# Mutating a nanobody against a CDGSH iron-binding domain

The starting design is a 123-residue nanobody that sits with all three CDRs and part of its framework against a CDGSH-type iron-binding zinc finger protein from green algae (Chlorophyta). Every structure and binding effect described here is computed rather than measured.

Target sequence: MAMSLRASLARVAAQPARVGRRSVVSVQATGVINPSVKKDLDKVVDTIKADEIEGKKGVFCRCWRSAKFPYCDGKHAAHNKETGDNVGPLIIEKP

Starting nanobody: QVQLVESGGGLVQAGGSLRLSCAASGADDDFFVMTWFRQAPGKEREFVAAVALFGGSTTYLPSVKGRFTISRDNAKNTVYLQMSSLKPEDTAVYYCGGEGLDYSRGSYMKYYWGQGTQVTVSS

Computed backbone of the complex, before any changes:
């Protein structure tokens, strides 16, 4: 329901009886992909060479919730159950 | 033919301990995460714990953190849930789950579920 102009509703002050209920209650974009990983950086980028992967497979986070980012720690299972999402890791198999 | 078989459930007094086991067969190279879920009567199934089989990292439902420990036997395809300081609200059927690759379907992920084991905590 929210549109780009809604950022102005509650604050457009004199005008915005447009569905703006944001004067006291913070309305944040709950759809951020990365809530917590390395937020002090402008952009999170990880580089992993194939020969740095121990064993036959590397399993990497795509849910942005892993405490061991960029590696998977299984947190996507909890995230999916809580939110109805379907995210899983990236799996790289060595030759 | 992957199978997950839970065991170790039972009746225990509040404050007690149980250790659940989940034995996996037929697909040990294809699993990358093993999970425990639980379902109390009349409630939705709830995530309890997960272990990543590469690297061994774990995740817990906040209400069981510090009381439950998920682990695996490095020599076997078996995952455990050690439950301590059990409370009546931990009463549920506990299900083992596994996330594995299904190469027969173009690298689709496949979930495997066990039959469940009953845990009952009396006050």
């Amino acid at each position: 329901m929210a549109m780009s102009l809604r950022a102005s509703l509650a604050r457009v002050a004199a005008q915005p009886a447009r569905v703006g209920r944001r004067s006291v209650v913070s309305v944040q974009a709950t759809g951020v992909i990365n809530p917590s990983v390395k937020k002090d950086l402008d952009k999170v980028v990880d580089t992993i060479k194939a020969d740095e992967i121990e064993g036959k497979k590397g399993v990497f986070c795509r849910c942005w919730r892993s405490a061991k980012f960029p590696y998977c720690d299984g947190k996507h299972a909890a995230h999916n159950k809580e939110t109805g999402d379907n995210v899983g890791p990236l799996i790289i198999e060595k030759p | 033919q992957v199978q997950l078989v839970e065991s170790g459930g039972g009746l225990v007094q509040a404050g007690g301990s149980l250790r659940l086991s989940c034995a996996a067969s037929g697909a040990d190279d294809d699993f990358f995460v093993m999970t425990w879920f639980r379902q109390a009567p009349g409630k939705e199934r709830e995530f309890v714990a997960a272990v990543a089989l590469f690297g061994g990292s774990t995740t817990y439902l906040p209400s069981v953190k510090g009381r439950f420990t998920i682990s695996r036997d490095n020599a076997k395809n078996t995952v455990y849930l050690q439950m301590s300081s059990l409370k009546p609200e931990d009463t549920a059927v506990y299900y083992c789950g596994g996330e594995g690759l299904d190469y027969s379907r173009g690298s689709y992920m496949k979930y495997y579920w066990g039959q469940g084991t009953q845990v009952t905590v009396s006050s």

Numbering runs sequentially along each chain, without an antibody scheme. The nanobody's Phe32 (CDR1), Phe54 (CDR2) and Leu101 (CDR3) cover a hydrophobic patch formed by target Val59, Pro89 and Ile91. CDR2 also follows the target from Asp73 to Lys75, while framework Phe37 and Phe47 lean on a target helix. In CDR3, Glu99 hydrogen-bonds to target His76, and Tyr103 to target Glu93.

All mutations are in the nanobody. Each mutant is made from the best design so far and compared with it, and only improvements are carried forward.

## Tyr103 to His

With Tyr103 changed to His, predicted binding is essentially unchanged. Histidine loses the hydrogen bond to target Glu93 and only grazes that residue, so this particular bond seems dispensable.

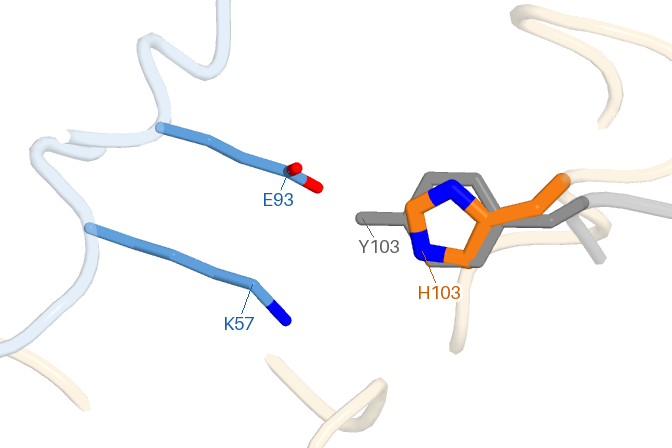
Tyr103 to His near target Lys57 and Glu93, with the old side chain gray, the new one orange and target residues blue. Only one of the repeated predictions is pictured each time, with dashes for its possible hydrogen bonds; the description keeps to bonds found in a majority of the models.

## Asp30 to Ser

The Asp30 to Ser mutant ranks about the same. Either side chain only brushes target Lys57, suggesting that the charge contributes little here.

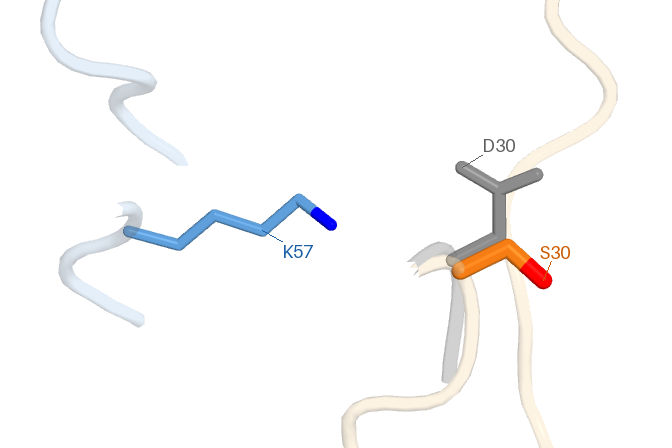
Asp30 to Ser near target Lys57, with the old binder laid onto the new pose.

## Asp29 to Leu, Thr58 to Leu and Glu99 to Ile

Changing Asp29 to Leu, Thr58 to Leu and Glu99 to Ile gives a poorer predicted binder, with no reliable placement on the target. Asp29 and Thr58 are peripheral, whereas Glu99 makes a hydrogen bond to target His76 that isoleucine cannot. That loss is the likeliest cause, though it is not isolated.

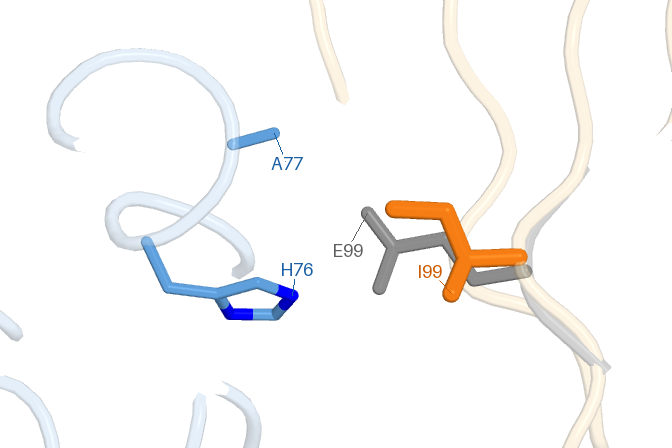
Glu99 to Ile near target His76 and Ala77, with the mutant laid onto the earlier pose.

## Tyr103 to Phe

Mutating Tyr103 to Phe reduces predicted binding and leaves the pose uncertain. The only thing removed is the hydroxyl that can bond to target Glu93. Since histidine is tolerated without that bond, the site may simply prefer a ring with a polar group.

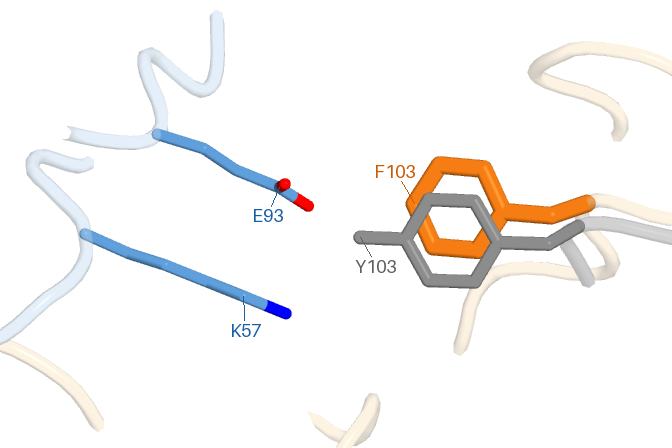
Tyr103 to Phe beside target Lys57 and Glu93.

## Phe54 to Tyr

When Phe54 becomes Tyr, predicted affinity rises, and the mutation is kept. Both rings rest on target Lys57 and Val59, while the nanobody's Ser57 loses contact with target Lys68. The contacts do not explain the gain, although a hydroxyl may suit the polar surroundings of a lysine.

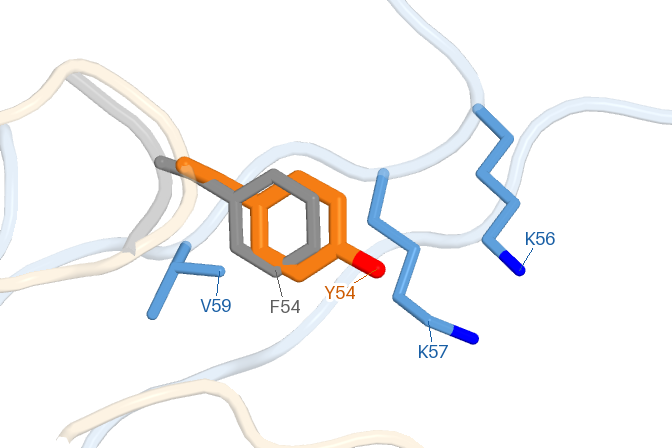
Phe54 to Tyr with target Lys56, Lys57 and Val59.

## Phe32 to Leu, Ser57 to Leu and Tyr103 to Ala

The mutant combining Phe32 to Leu, Ser57 to Leu and Tyr103 to Ala ranks lower and cannot be placed reliably. It gives up the ring on target Pro89 and Ile91, adds bulk beside target Asp73, and removes a tyrosine now bonded to target Lys57 and Glu93. Any of these could contribute.

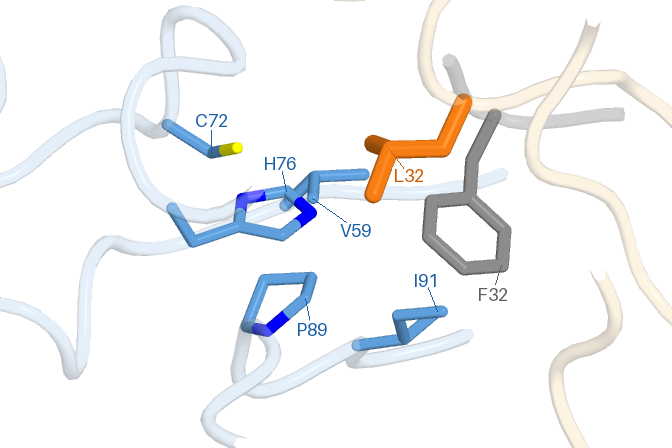
Phe32 to Leu among target Val59, Pro89 and Ile91.

## Ala52 to Phe, Thr59 to Ser and Tyr103 to Lys

With Ala52 to Phe, Thr59 to Ser and Tyr103 to Lys, predicted binding is far weaker, and no dependable pose emerges. A rigid ring may crowd target Asp73, serine offers less surface to target Gly74 and Lys75, and the new lysine could repel target Lys57.

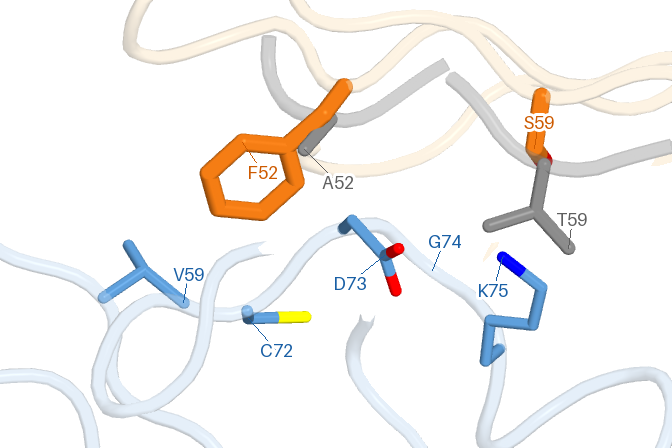
Ala52 to Phe and Thr59 to Ser by target Val59 and Cys72 through Lys75.

## Phe32 to Trp

Enlarging Phe32 to Trp lowers predicted affinity. Phenylalanine lies against target Pro89 and Ile91, and the indole may be too large for that spot, though the mutant's pose is too uncertain to tell.

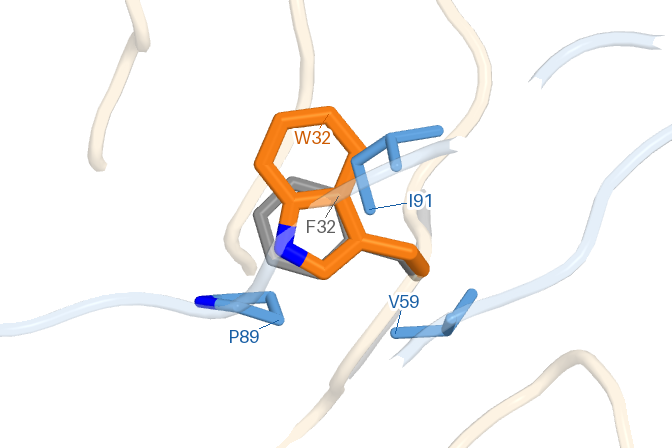
Phe32 to Trp at target Val59, Pro89 and Ile91.

## Tyr54 to Gln, Thr58 to Lys and Thr59 to Tyr

Together, Tyr54 to Gln, Thr58 to Lys and Thr59 to Tyr make a much poorer predicted binder, without a settled pose. Plausible causes are losing the ring on target Lys57 and Val59, and forcing a large one against target Gly74 and Lys75.

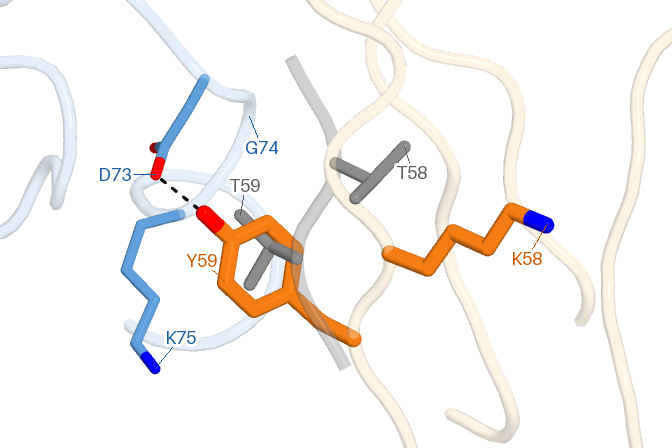
Thr59 to Tyr and Thr58 to Lys near target Asp73, Gly74 and Lys75.

## Ser57 to Ala

Trimming Ser57 to Ala improves predicted binding, and this becomes the best design so far. Alanine keeps the contact with target Asp73 and regains the one with target Lys68. Shedding the hydroxyl may let CDR2 settle there with less water to displace.

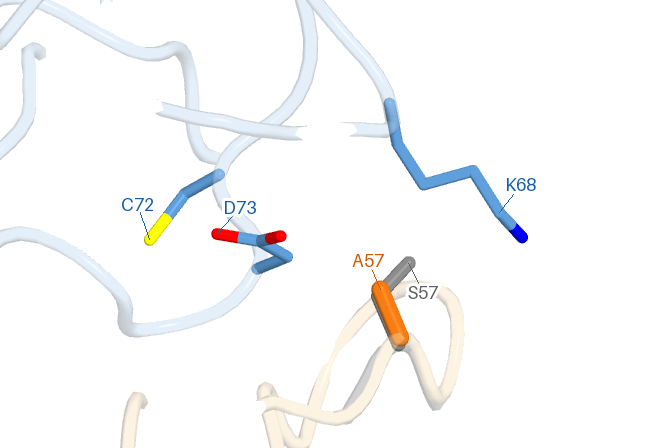
Ser57 to Ala with target Lys68, Cys72 and Asp73.

## Asp30 to Gly, Phe32 to Arg and Tyr54 to Asp

After Asp30 to Gly, Phe32 to Arg and Tyr54 to Asp, predicted affinity falls sharply and the binding mode is unclear. Glycine cannot keep the salt bridge that Asp30 makes to target Lys57 at this stage. Probably more important, charged groups replace both rings over the hydrophobic patch.

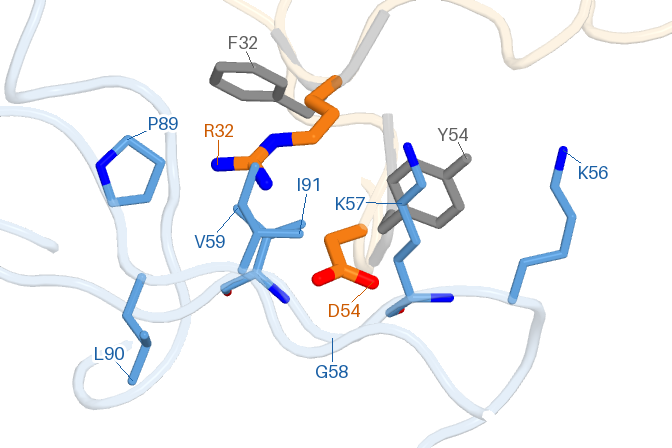
Phe32 to Arg and Tyr54 to Asp, laid onto the earlier pose, near target Lys57, Val59, Pro89 and Ile91.

## Tyr54 to Asp, Thr58 to Arg and Tyr103 to Gly

A mutant carrying Tyr54 to Asp, Thr58 to Arg and Tyr103 to Gly ranks far lower and has no trustworthy pose. Thr58 hardly reaches the target, so suspicion falls on losing Tyr54 from target Lys57 and Val59, and Tyr103 from target Glu93.

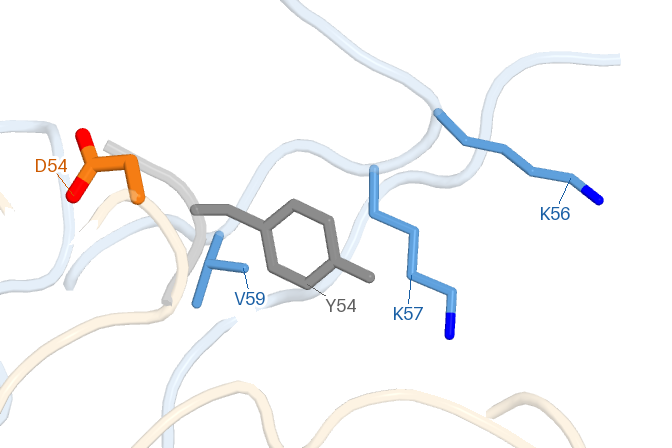
Tyr54 to Asp beside target Lys56, Lys57 and Val59.

## Phe32 to Tyr and Ala52 to Met

Pairing Phe32 to Tyr with Ala52 to Met makes predicted binding stronger, and both are carried forward. Tyr32 stays on target Pro89 and Ile91 but leaves Val59. Met52 reaches target Val59 and Cys72 as well as Asp73, while the nanobody's Val33 and Ala50 ease off target Gly74. Flexible methionine may fill space that alanine leaves empty, but neither mutation is tested alone.

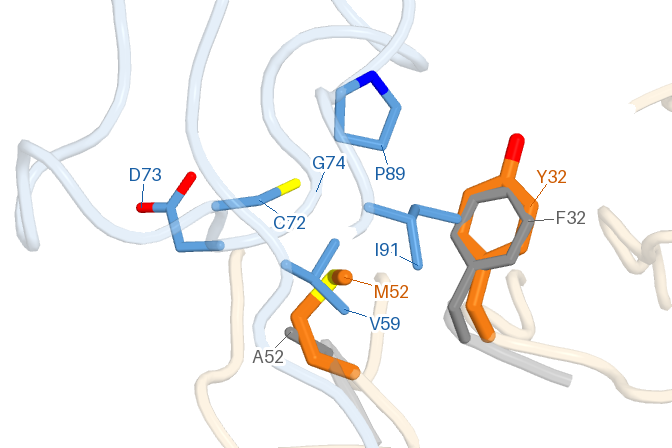
Phe32 to Tyr and Ala52 to Met with target Val59, Cys72, Asp73, Pro89 and Ile91.

## Ala50 to Thr, Met52 to Ile and Tyr54 to Asp

Introducing Ala50 to Thr, Met52 to Ile and Tyr54 to Asp greatly reduces predicted binding. Ile52 retains methionine's partners, and both it and Thr50 press against target Gly74. Asp54, however, loses target Val59 and only skims Lys57. The missing ring is the leading suspect, though the branched side chains could also crowd the target loop.

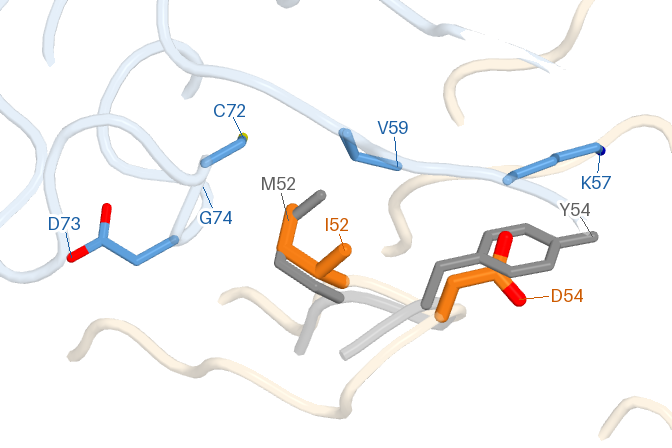
Met52 to Ile and Tyr54 to Asp by target Lys57, Val59 and Cys72 through Gly74.

## Phe31 to Leu, Met109 to Ala and Lys110 to Ile

Changing Phe31 to Leu, Met109 to Ala and Lys110 to Ile yields a better predicted binder, and all three are kept. None touches the target consistently before or after, so contacts offer no explanation. An effect on CDR conformation is possible.

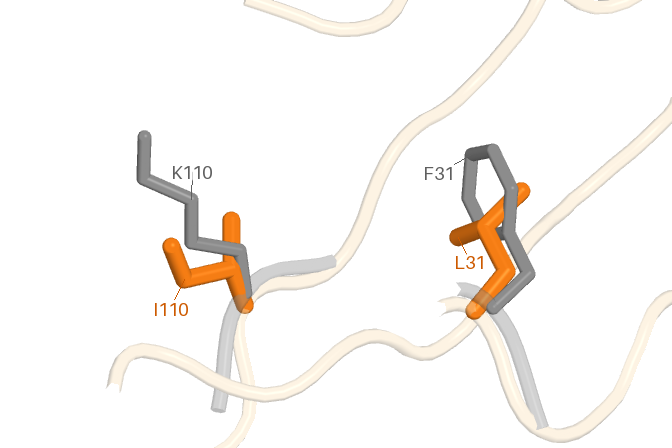
Phe31 to Leu and Lys110 to Ile, with no target residue close enough to draw.

## Asp28 to Thr, Asp30 to Asn and Tyr108 to Asn

With Asp28 to Thr, Asp30 to Asn and Tyr108 to Asn, predicted affinity holds about level. Of these, only Asp30 has even a glancing contact, with target Lys57. That contact and the hydrogen bond from the nanobody's Tyr103 to the same lysine disappear without evident cost.

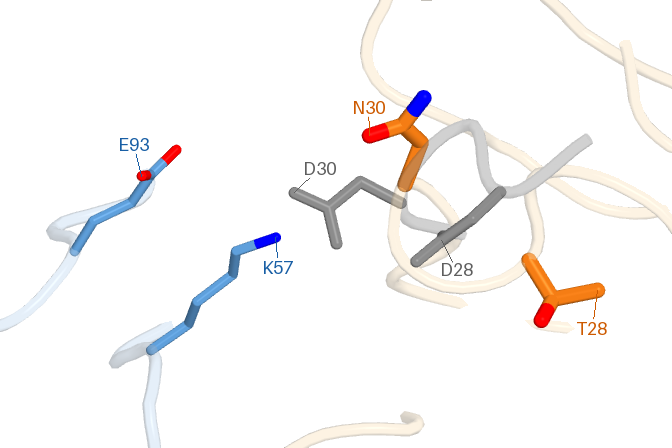
Asp30 to Asn and Asp28 to Thr with target Lys57 and Glu93.

## Glu99 to Pro

On its own, Glu99 to Pro makes predicted binding much weaker. The hydrogen bond to target His76 goes, Leu101 leaves target Ile91, and Tyr103 loses its bonds to target Lys57 and Glu93. The nanobody's Tyr108 meets Lys57 and Ile91 instead, suggesting that proline rearranges CDR3.

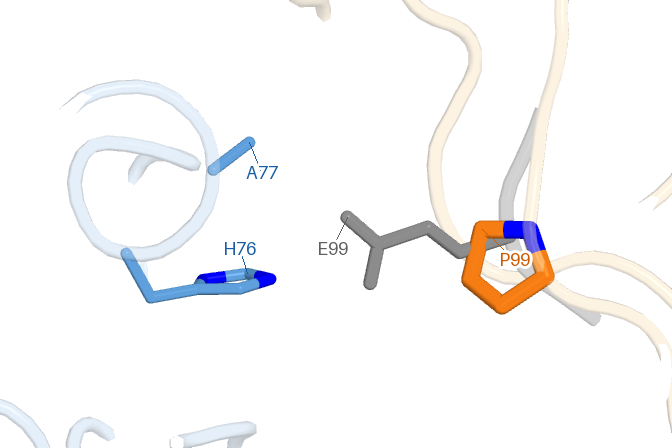
Glu99 to Pro near target His76 and Ala77.

## Leu101 to Ile

Swapping Leu101 to Ile makes no appreciable difference to predicted binding, so leucine stays. Both isomers lie against target Ile91, where hydrophobic character seems to matter more than branching.

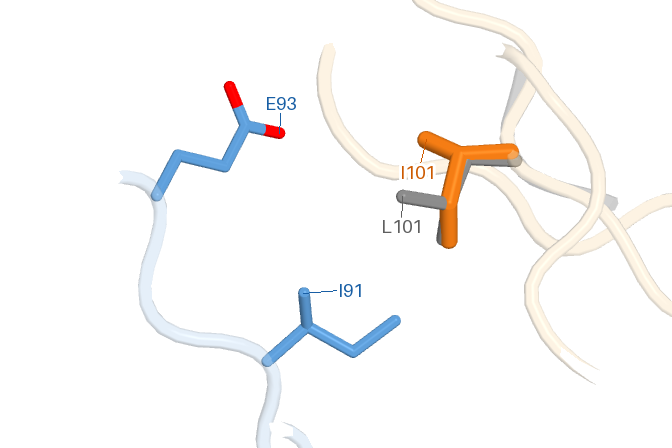
Leu101 to Ile beside target Ile91 and Glu93.

## Tyr32 to Pro and Leu101 to Asn

Combining Tyr32 to Pro with Leu101 to Asn sends predicted affinity steeply down. Both new residues make only faint contact with target Ile91, and the nanobody's Tyr54 slips off target Val59. Its Asp29 gains a salt bridge to target Lys57 but also approaches the like-charged Glu93. Uncovering the hydrophobic patch probably accounts for much of the loss.

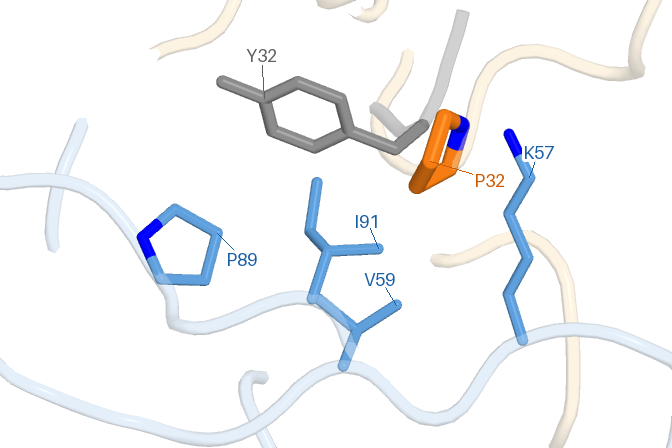
Tyr32 to Pro with target Lys57, Val59, Pro89 and Ile91.

## The final design and what the target wants

The best design overall carries Phe31 to Leu, Phe32 to Tyr, Ala52 to Met, Phe54 to Tyr, Ser57 to Ala, Met109 to Ala and Lys110 to Ile. It ranks far higher than the start, and its interface is predicted with confidence.

Final nanobody: QVQLVESGGGLVQAGGSLRLSCAASGADDDLYVMTWFRQAPGKEREFVAAVMLYGGATTYLPSVKGRFTISRDNAKNTVYLQMSSLKPEDTAVYYCGGEGLDYSRGSYAIYYWGQGTQVTVSS

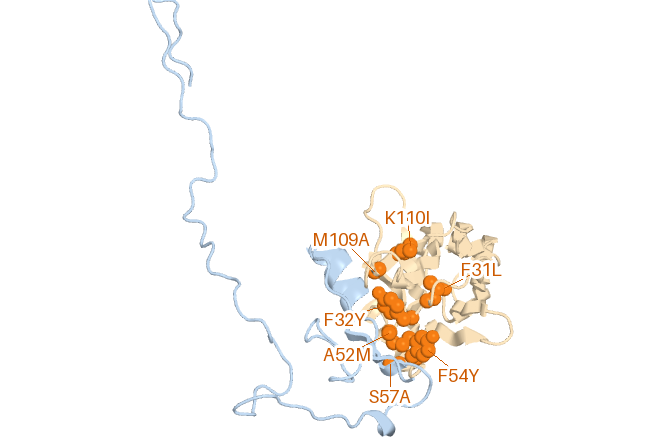
The final complex, with the target pale blue, the nanobody pale orange and side chains that differ from the start as orange spheres.

The predictions favor a binder that covers target Val59, Pro89 and Ile91. That means phenylalanine or tyrosine at nanobody position 32, tyrosine at 54, and leucine or isoleucine at 101. Around target Asp73 they favor alanine at 57 and, at least alongside Tyr32, methionine at 52, with Thr59 supplying hydrogen bonds.

They also favor keeping Glu99 against target His76, and a polar ring at 103 near target Glu93. Framework Phe37 and Phe47 cover target Ala77, Ala78 and Lys81, although no mutation tests them.

The clearest things to avoid are tryptophan at 32, proline at 99 and phenylalanine at 103, each of which lowers predicted affinity alone. Every mutant lacking the aromatic ring at 32 or 54 also ranks lower, though always in company with other mutations.